Sequence changes in a 70-residue minibinder against adenylate cyclase

The target is adenylate cyclase from Pseudomonadota; the sequence used may be one domain of it.

Target sequence: MAVEIERKFLVISDGWRAGADAGRILRQGYVAHDGDASVRVRLSGNEAWLTVKSGRTGLVRDEFEYAIPAADAAEMLDRLCADRVVGKTRYRVPHDGKVWEVDVFAGAVEGLILAEVEMHSVDERFDLPDWVGGEVTNDPRFRNSAIALLQGFETAD

Starting binder sequence: MSEEEKEKERLERYYRLFGALFLVVYDYLQNGYDEEKLKKIFKKAKKKAKNGEIISIEELKEYIKEEVNQ

Predicted complex (target, then binder):
Amino acid sequence: MAVEIERKFLVISDGWRAGADAGRILRQGYVAHDGDASVRVRLSGNEAWLTVKSGRTGLVRDEFEYAIPAADAAEMLDRLCADRVVGKTRYRVPHDGKVWEVDVFAGAVEGLILAEVEMHSVDERFDLPDWVGGEVTNDPRFRNSAIALLQGFETAD
Amino acid sequence: MSEEEKEKERLERYYRLFGALFLVVYDYLQNGYDEEKLKKIFKKAKKKAKNGEIISIEELKEYIKEEVNQ
């Protein structure tokens, strides 16, 4: 699958928790990025992925994802991503016929909760849950790479 | 109100405030403000928001503005 269509929102209350699954812990970082593409490493338990994504903001992104050994991912996160490794717990939350992904961030950016929902088409309509706030789909400040800049603040005592 | 309910309200207020904190601090960072000073301001503002010492977006923005101008 090379194309993903999604919208992203701030989460402003905990109403999503009642419907959420158990969640999974993700560590992820960027080995490389420029304005057009990024190379992301993600580790979750004993599974890991190398992902090439477009650097564009918006609803539609190119994505190519490959399973990699978890030990390699851990070393890449430790050695190749500097201190810009993002930790989060991702929950799956059914709502009104869709499955939302709710990311609860850890570390320096603890307090940030984002929700994403995948769509079948760019013009698909659906009702928003009452636990989301502003849409940030097109705000580059809420890309994971931008979040990682502030995550690095954790090391500044 | 129970201690659990007070904690839940505090956390939900903090989550709403953190969105504003994130944006304000990020904008200063992108506008070239001193990163080491900004790290300290971010940590202080985050703690105050979490502890309930800052409870509105207006208070948060004013606090950050004052700290930036020292």

All structures and binding outcomes reported here were computed, not measured in the laboratory.

1. Round 1 combined F22Q and L38I in the starting design, the first reference, and was predicted to weaken binding. Both positions belong to the binder: F22 on helix 1 lay against target residues R141, F142, I147 and L150, and L38 on helix 2 lay against target F153. The changed design was not placed confidently, so its new contacts are unknown. Putting a polar glutamine into the largely greasy surroundings of F22 may have contributed, but the two changes were not separated. The reference stayed as it was.

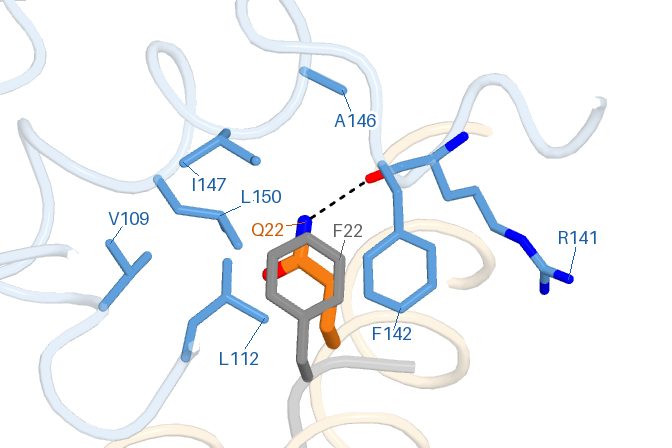
Close-up of F22Q, with the old side chain in gray, the new one in orange and target residues including R141, F142, I147 and L150 in blue. Dashes in these pictures mark polar contacts in a single prediction; the text counts only contacts that most of the models share.

2. Round 2 paired R16A with F18L, both on helix 1, and was also predicted to weaken binding. In the reference, R16 hydrogen-bonded to the backbone of target I12 and packed against that residue, while F18 covered target V109, E110, G111 and L112. No reliable pose was obtained for the pair. Alanine cannot make the side-chain hydrogen bond of R16, which is a likely part of the loss, though F18L may have added to it. The reference was kept.

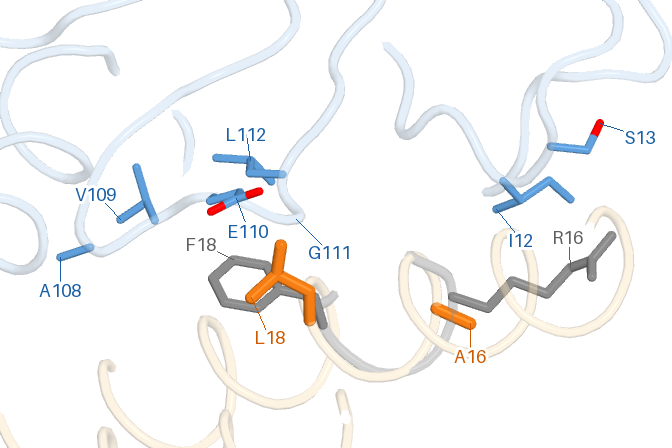
Close-up of F18L and R16A, with the variant laid onto the earlier design's pose, near target I12, V109, E110, G111 and L112.

3. Round 3 tested R16H together with L29I, and the pair was predicted to be damaging. R16 again started with its hydrogen bond to the backbone of target I12, and L29, further along helix 1, packed against target L149 and F153. The modelled complex was too uncertain to show what replaced these contacts. Since isoleucine is as greasy as leucine and similar in size, the loss of arginine may have mattered more, but this round cannot settle it. The reference did not change.

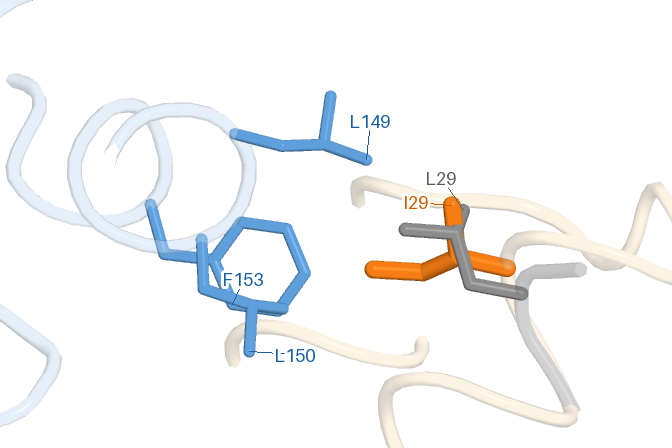
Close-up of L29I beside target L149, L150 and F153.

4. Round 4 joined F18L to Q30M, and was expected to reduce affinity. F18 had its broad contact with target V109, E110, G111 and L112, whereas Q30, also on helix 1, only grazed target L149. Once more the new pose could not be trusted. Leucine is greasy but lacks the aromatic ring of F18, so lost coverage there is a possible cause; the contribution of Q30M is unknown. The reference carried on unchanged.

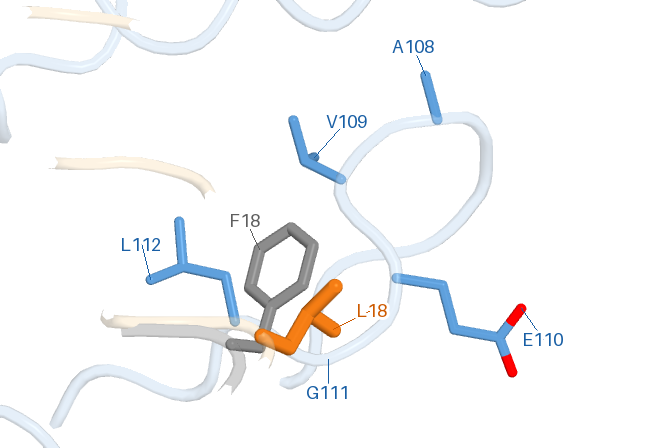
Close-up of F18L, with the variant laid onto the earlier design's pose, near target A108, V109, E110, G111 and L112.

5. Round 5 brought in F18Q and E35T, a combination predicted to weaken binding. The first replaced the aromatic side chain facing target V109 to L112; the second shortened a helix 2 residue that packed against target F153. The model gave no dependable view of either new side chain. A polar glutamine probably suits the greasy parts of the F18 site poorly, yet E35T could also have contributed. The reference was retained.

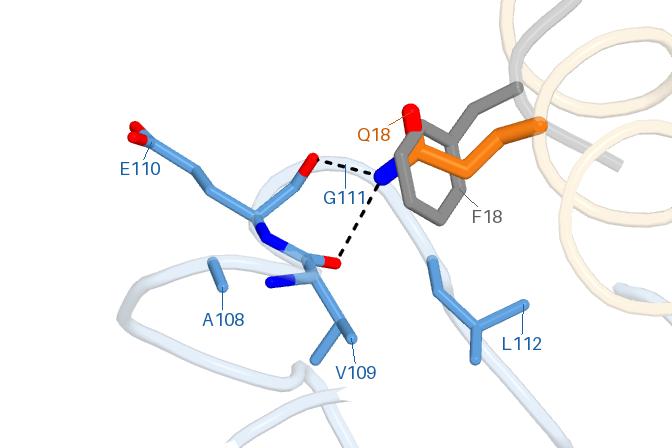
Close-up of F18Q near target A108, V109, E110, G111 and L112.

6. Round 6 made Y14K and K39R together, and was predicted to be damaging. On helix 1, Y14 hydrogen-bonded to the backbone of target E110 and packed against G111; on helix 2, K39 packed against target F153 and A156. The new arrangement was not predicted with confidence. K39R preserves the positive charge, while Y14K removes an aromatic ring, so the latter is the likelier problem, though this is only an inference. The reference remained in place.

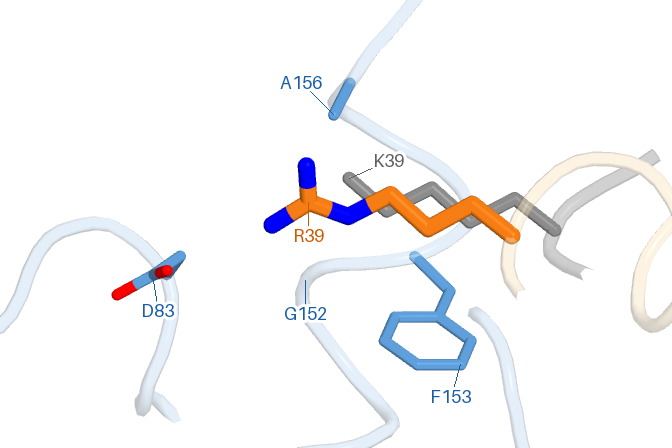
Close-up of K39R near target D83, G152, F153 and A156.

7. Round 7 introduced F22V and L23A, neighbors on helix 1, and was predicted to strengthen binding by a large margin. V22 kept contact with target F142 and L150 but gave up R141 and I147. A23 still touched R141 and F142, just as L23 had. The gain therefore did not come from more contacts; smaller greasy side chains may simply fit this crowded patch better. Which change mattered more is unknown. Both were carried into the new reference.

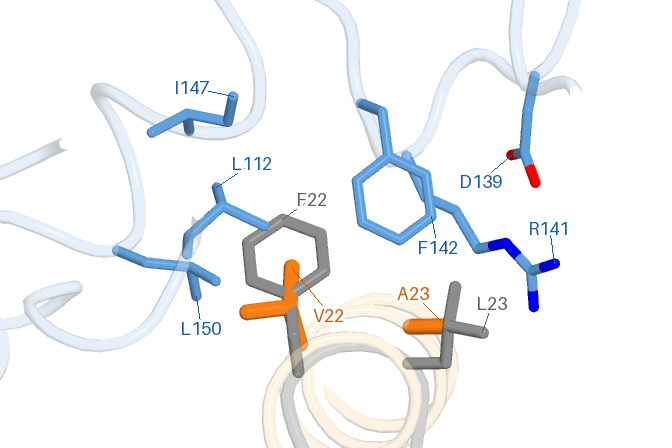
Close-up of F22V and L23A near target L112, R141, F142, I147 and L150.

8. Round 8 applied E12I and K43E to the new reference, and was predicted to weaken binding severely. E12, near the start of helix 1, packed against target S13. K43, on helix 2, packed against target E154 and formed a salt bridge with D157. The resulting pose was unreliable. Reversing the charge at position 43 would replace that attraction with repulsion, a plausible source of some of the loss, but E12I was tested at the same time. The reference stood.

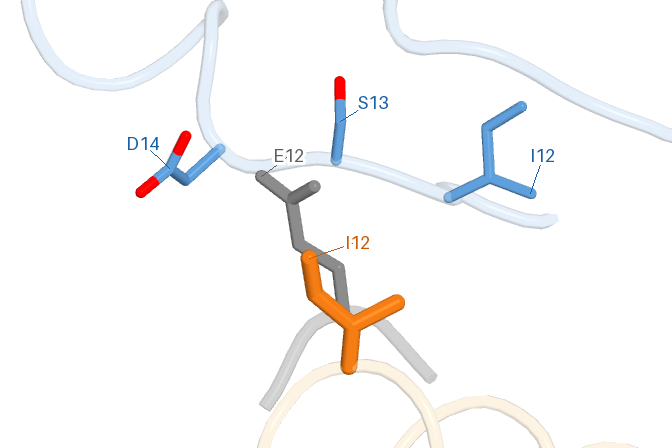
Close-up of E12I near target I12, S13 and D14.

9. Round 9 changed E12Q and V25Y, both on helix 1, and was expected to reduce affinity greatly. Q12 still packed against target S13, and Y25 kept F153 while adding L150. Elsewhere, F18 reached F153, the backbone of A23 hydrogen-bonded to target R141, and Y26 hydrogen-bonded to the backbone of target A146; F42 lost its packing on A108. These contacts, mostly gains, do not explain so poor a result. Neither change was kept.

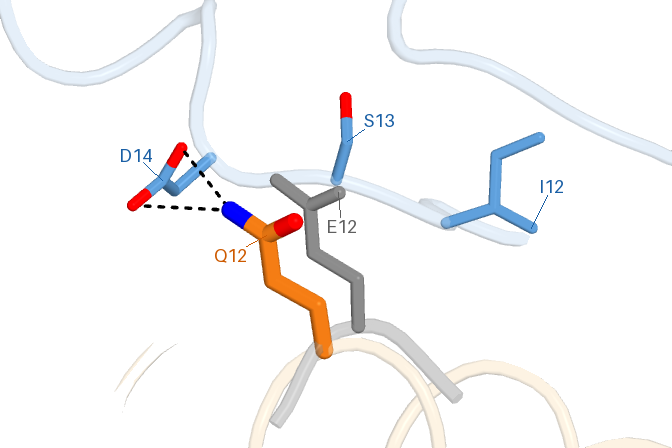
Close-up of E12Q near target I12, S13 and D14.

10. Round 10 put L11R and Q30M on helix 1, and was predicted to be advantageous. L11 had made no lasting contact with the target, whereas R11 formed a salt bridge with target D14. M30 merely grazed L149, as Q30 had. The new pairing of opposite charges is the most visible reason for the gain, although Q30M was not tested separately. Both changes entered the reference.

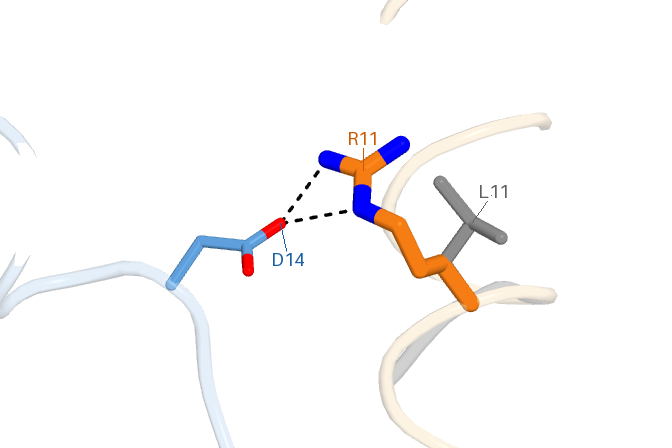
Close-up of L11R near target D14.

11. Round 11 tried Y14W with A23H, and binding was predicted to be much weaker. W14 still packed against target G111 but lost the hydrogen bond to the backbone of E110. H23 kept R141 and lost F142. Contacts from Y15 to D14, R16 to I12 and F18 to E110 also disappeared, while L29 gained L149. The larger side chains may have disturbed the fit along helix 1, but the round does not show which one was responsible. The reference was left alone.

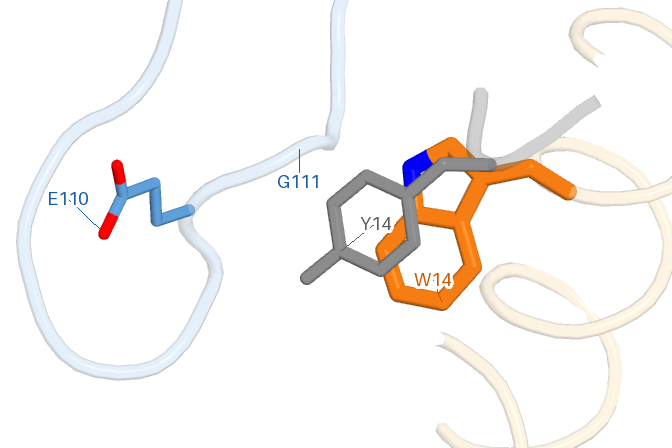
Close-up of Y14W near target E110 and G111.

12. Round 12 made one change, F18M, and was predicted to strengthen binding. M18 packed against target V109 and G111, giving up E110 and L112. At the same time Y14 gained a hydrogen bond to E110, and V22 gained packing on V109. Methionine is greasy but flexible and not aromatic, which may have let its neighbors settle better. The earlier F18L and F18Q results came with partner changes and an older reference, so they are not direct comparisons. F18M joined the reference.

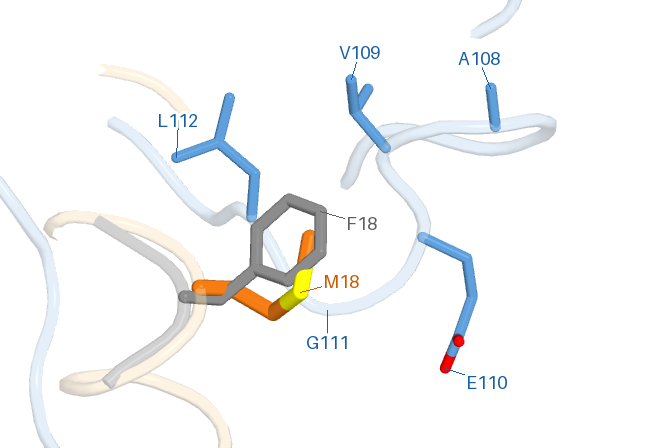
Close-up of F18M near target A108, V109, E110, G111 and L112.

13. Round 13 tested G19A alone, and it was predicted to be tolerated, with binding about the same. G19, on helix 1, had only light contact with target L10, L112 and F142. A19 packed against L10, and M18 picked up L112. An extra methyl group evidently fits here in the model, but the added contacts brought no clear benefit. The reference kept its glycine.

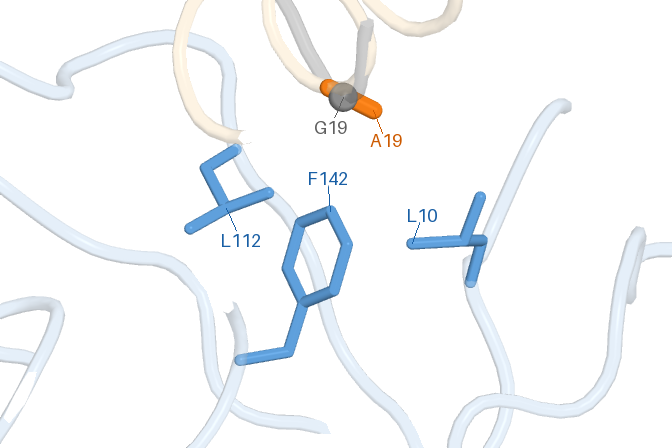
Close-up of G19A near target L10, L112 and F142.

14. Round 14 coupled Y15F with Y26R, again on helix 1, and was predicted to be highly damaging. F15 kept its packing on target D14 and I113 but lost contact with I12 and S13, along with the hydrogen bond to D14. R26 still packed against R141 and A146 and added L150, while V22 lost V109. The missing hydrogen bond and a second positive charge beside target R141 are both plausible causes that cannot be separated here. The reference was not altered.

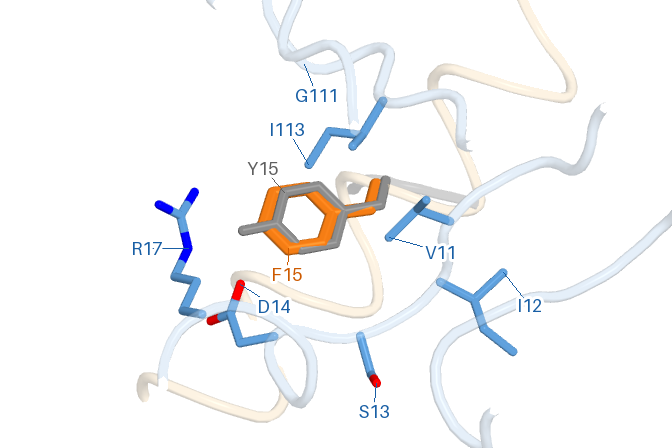
Close-up of Y15F near target I12, S13, D14, G111 and I113.

15. Round 15 replaced a single helix 2 residue, K43S, with little predicted effect on binding. K43 had packed against target T155 in this reference, its earlier salt bridge with D157 no longer present. S43 only brushed T155 and D157. The small cost of losing the long side chain suggests that it contributed little at this stage. Lysine stayed in the reference.

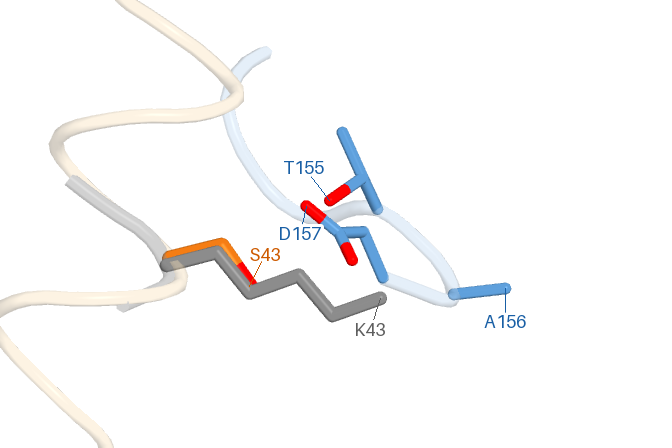
Close-up of K43S near target T155, A156 and D157.

16. Round 16 united R16M on helix 1 and K46E on helix 2, and was predicted to weaken binding. M16 lost the packing on target I12. K46 had hydrogen-bonded to the backbone of A108 and formed a salt bridge with E110; E46 was left with only slight contact with E110. E12 also lost its hydrogen bond to the backbone of D14, and Y14 its hydrogen bond to E110. Placing a negative charge near E110 is the likelier fault, but R16M may share it. Neither change was adopted.

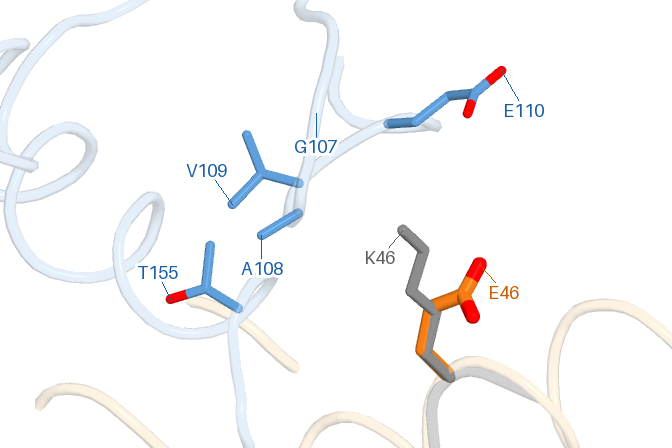
Close-up of K46E near target G107, A108, V109, E110 and T155.

17. Round 17 combined Y14F with E36Q, and binding was predicted to be essentially unchanged. F14 kept its packing on target E110 and G111 but lost the hydrogen bonds to E110 and to its backbone. Residue 36, on helix 2, had no lasting target contact before or after. The aromatic ring may therefore matter more at position 14 than the hydroxyl group. The reference retained tyrosine.

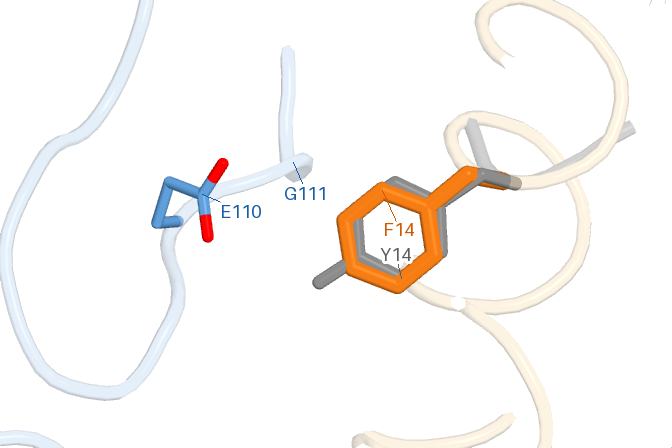
Close-up of Y14F near target E110 and G111.

18. Round 18 changed only L38R on helix 2, and was predicted to weaken binding severely. L38 had packed against target F153; R38 scarcely touched it. V22 lost V109 and L29 lost F153, though the backbone of A23 gained a hydrogen bond to R141. A charged side chain is probably a poor partner for the aromatic F153, and here no second change confuses the reading. Leucine remained.

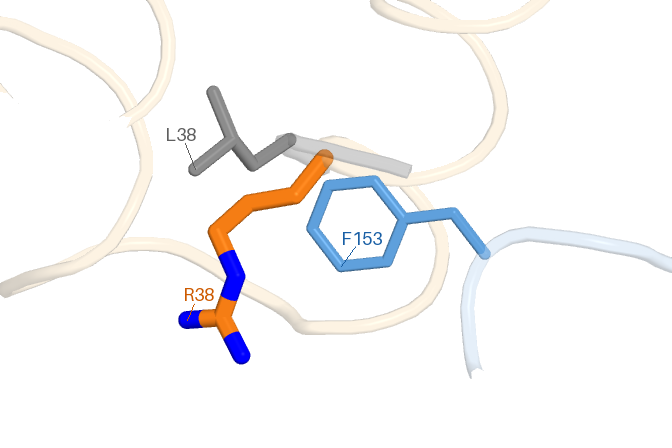
Close-up of L38R near target F153.

The best design overall was the reference set in round 12, carrying L11R, F18M, F22V, L23A and Q30M. It was predicted to bind far better than the starting design.

Final binder sequence: MSEEEKEKERRERYYRLMGALVAVVYDYLMNGYDEEKLKKIFKKAKKKAKNGEIISIEELKEYIKEEVNQ

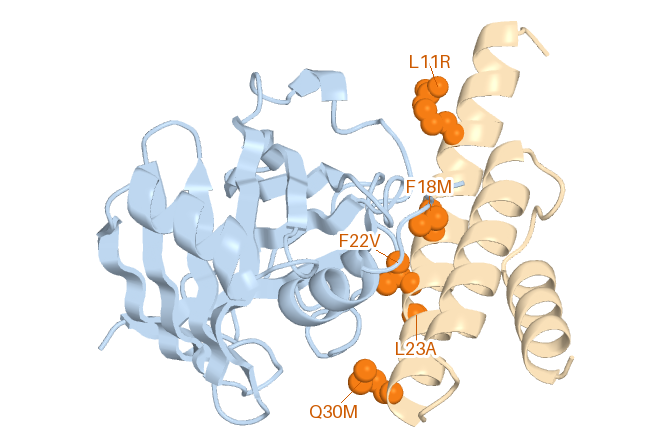
The whole final complex, with the target in pale blue, the binder in pale orange and the side chains that differ from the start as orange spheres.

The predictions favor a binder whose helix 1 carries most of the interface, with helix 2 supporting it. Near target D14, they favor a positive charge at position 11 and tyrosine at 15, though both lessons come from paired changes. Arginine at 16 is best kept: alanine, histidine and methionine all accompanied losses, but never alone. Position 14 seems to want an aromatic ring of modest size, since phenylalanine was tolerated, while lysine and tryptophan appeared in weaker pairs.

Against the target's V109 to L112 stretch, methionine at 18 is the best supported choice. Small greasy residues at 22 and 23 suit the patch around F142, with their separate effects unresolved. Around F153, position 38 should stay greasy, and leucine is the safest choice; arginine there is the clearest single change to avoid. Lysine at 46 suits E110, and glutamate there is best avoided, although it was tested only alongside R16M. Positions 19 and 43 leave some freedom, as alanine and serine were tolerated there, but a negative charge at 43 remains doubtful. Contact counts alone are a poor guide: some favorable changes made fewer contacts at their own positions, and one severe loss came with several new ones.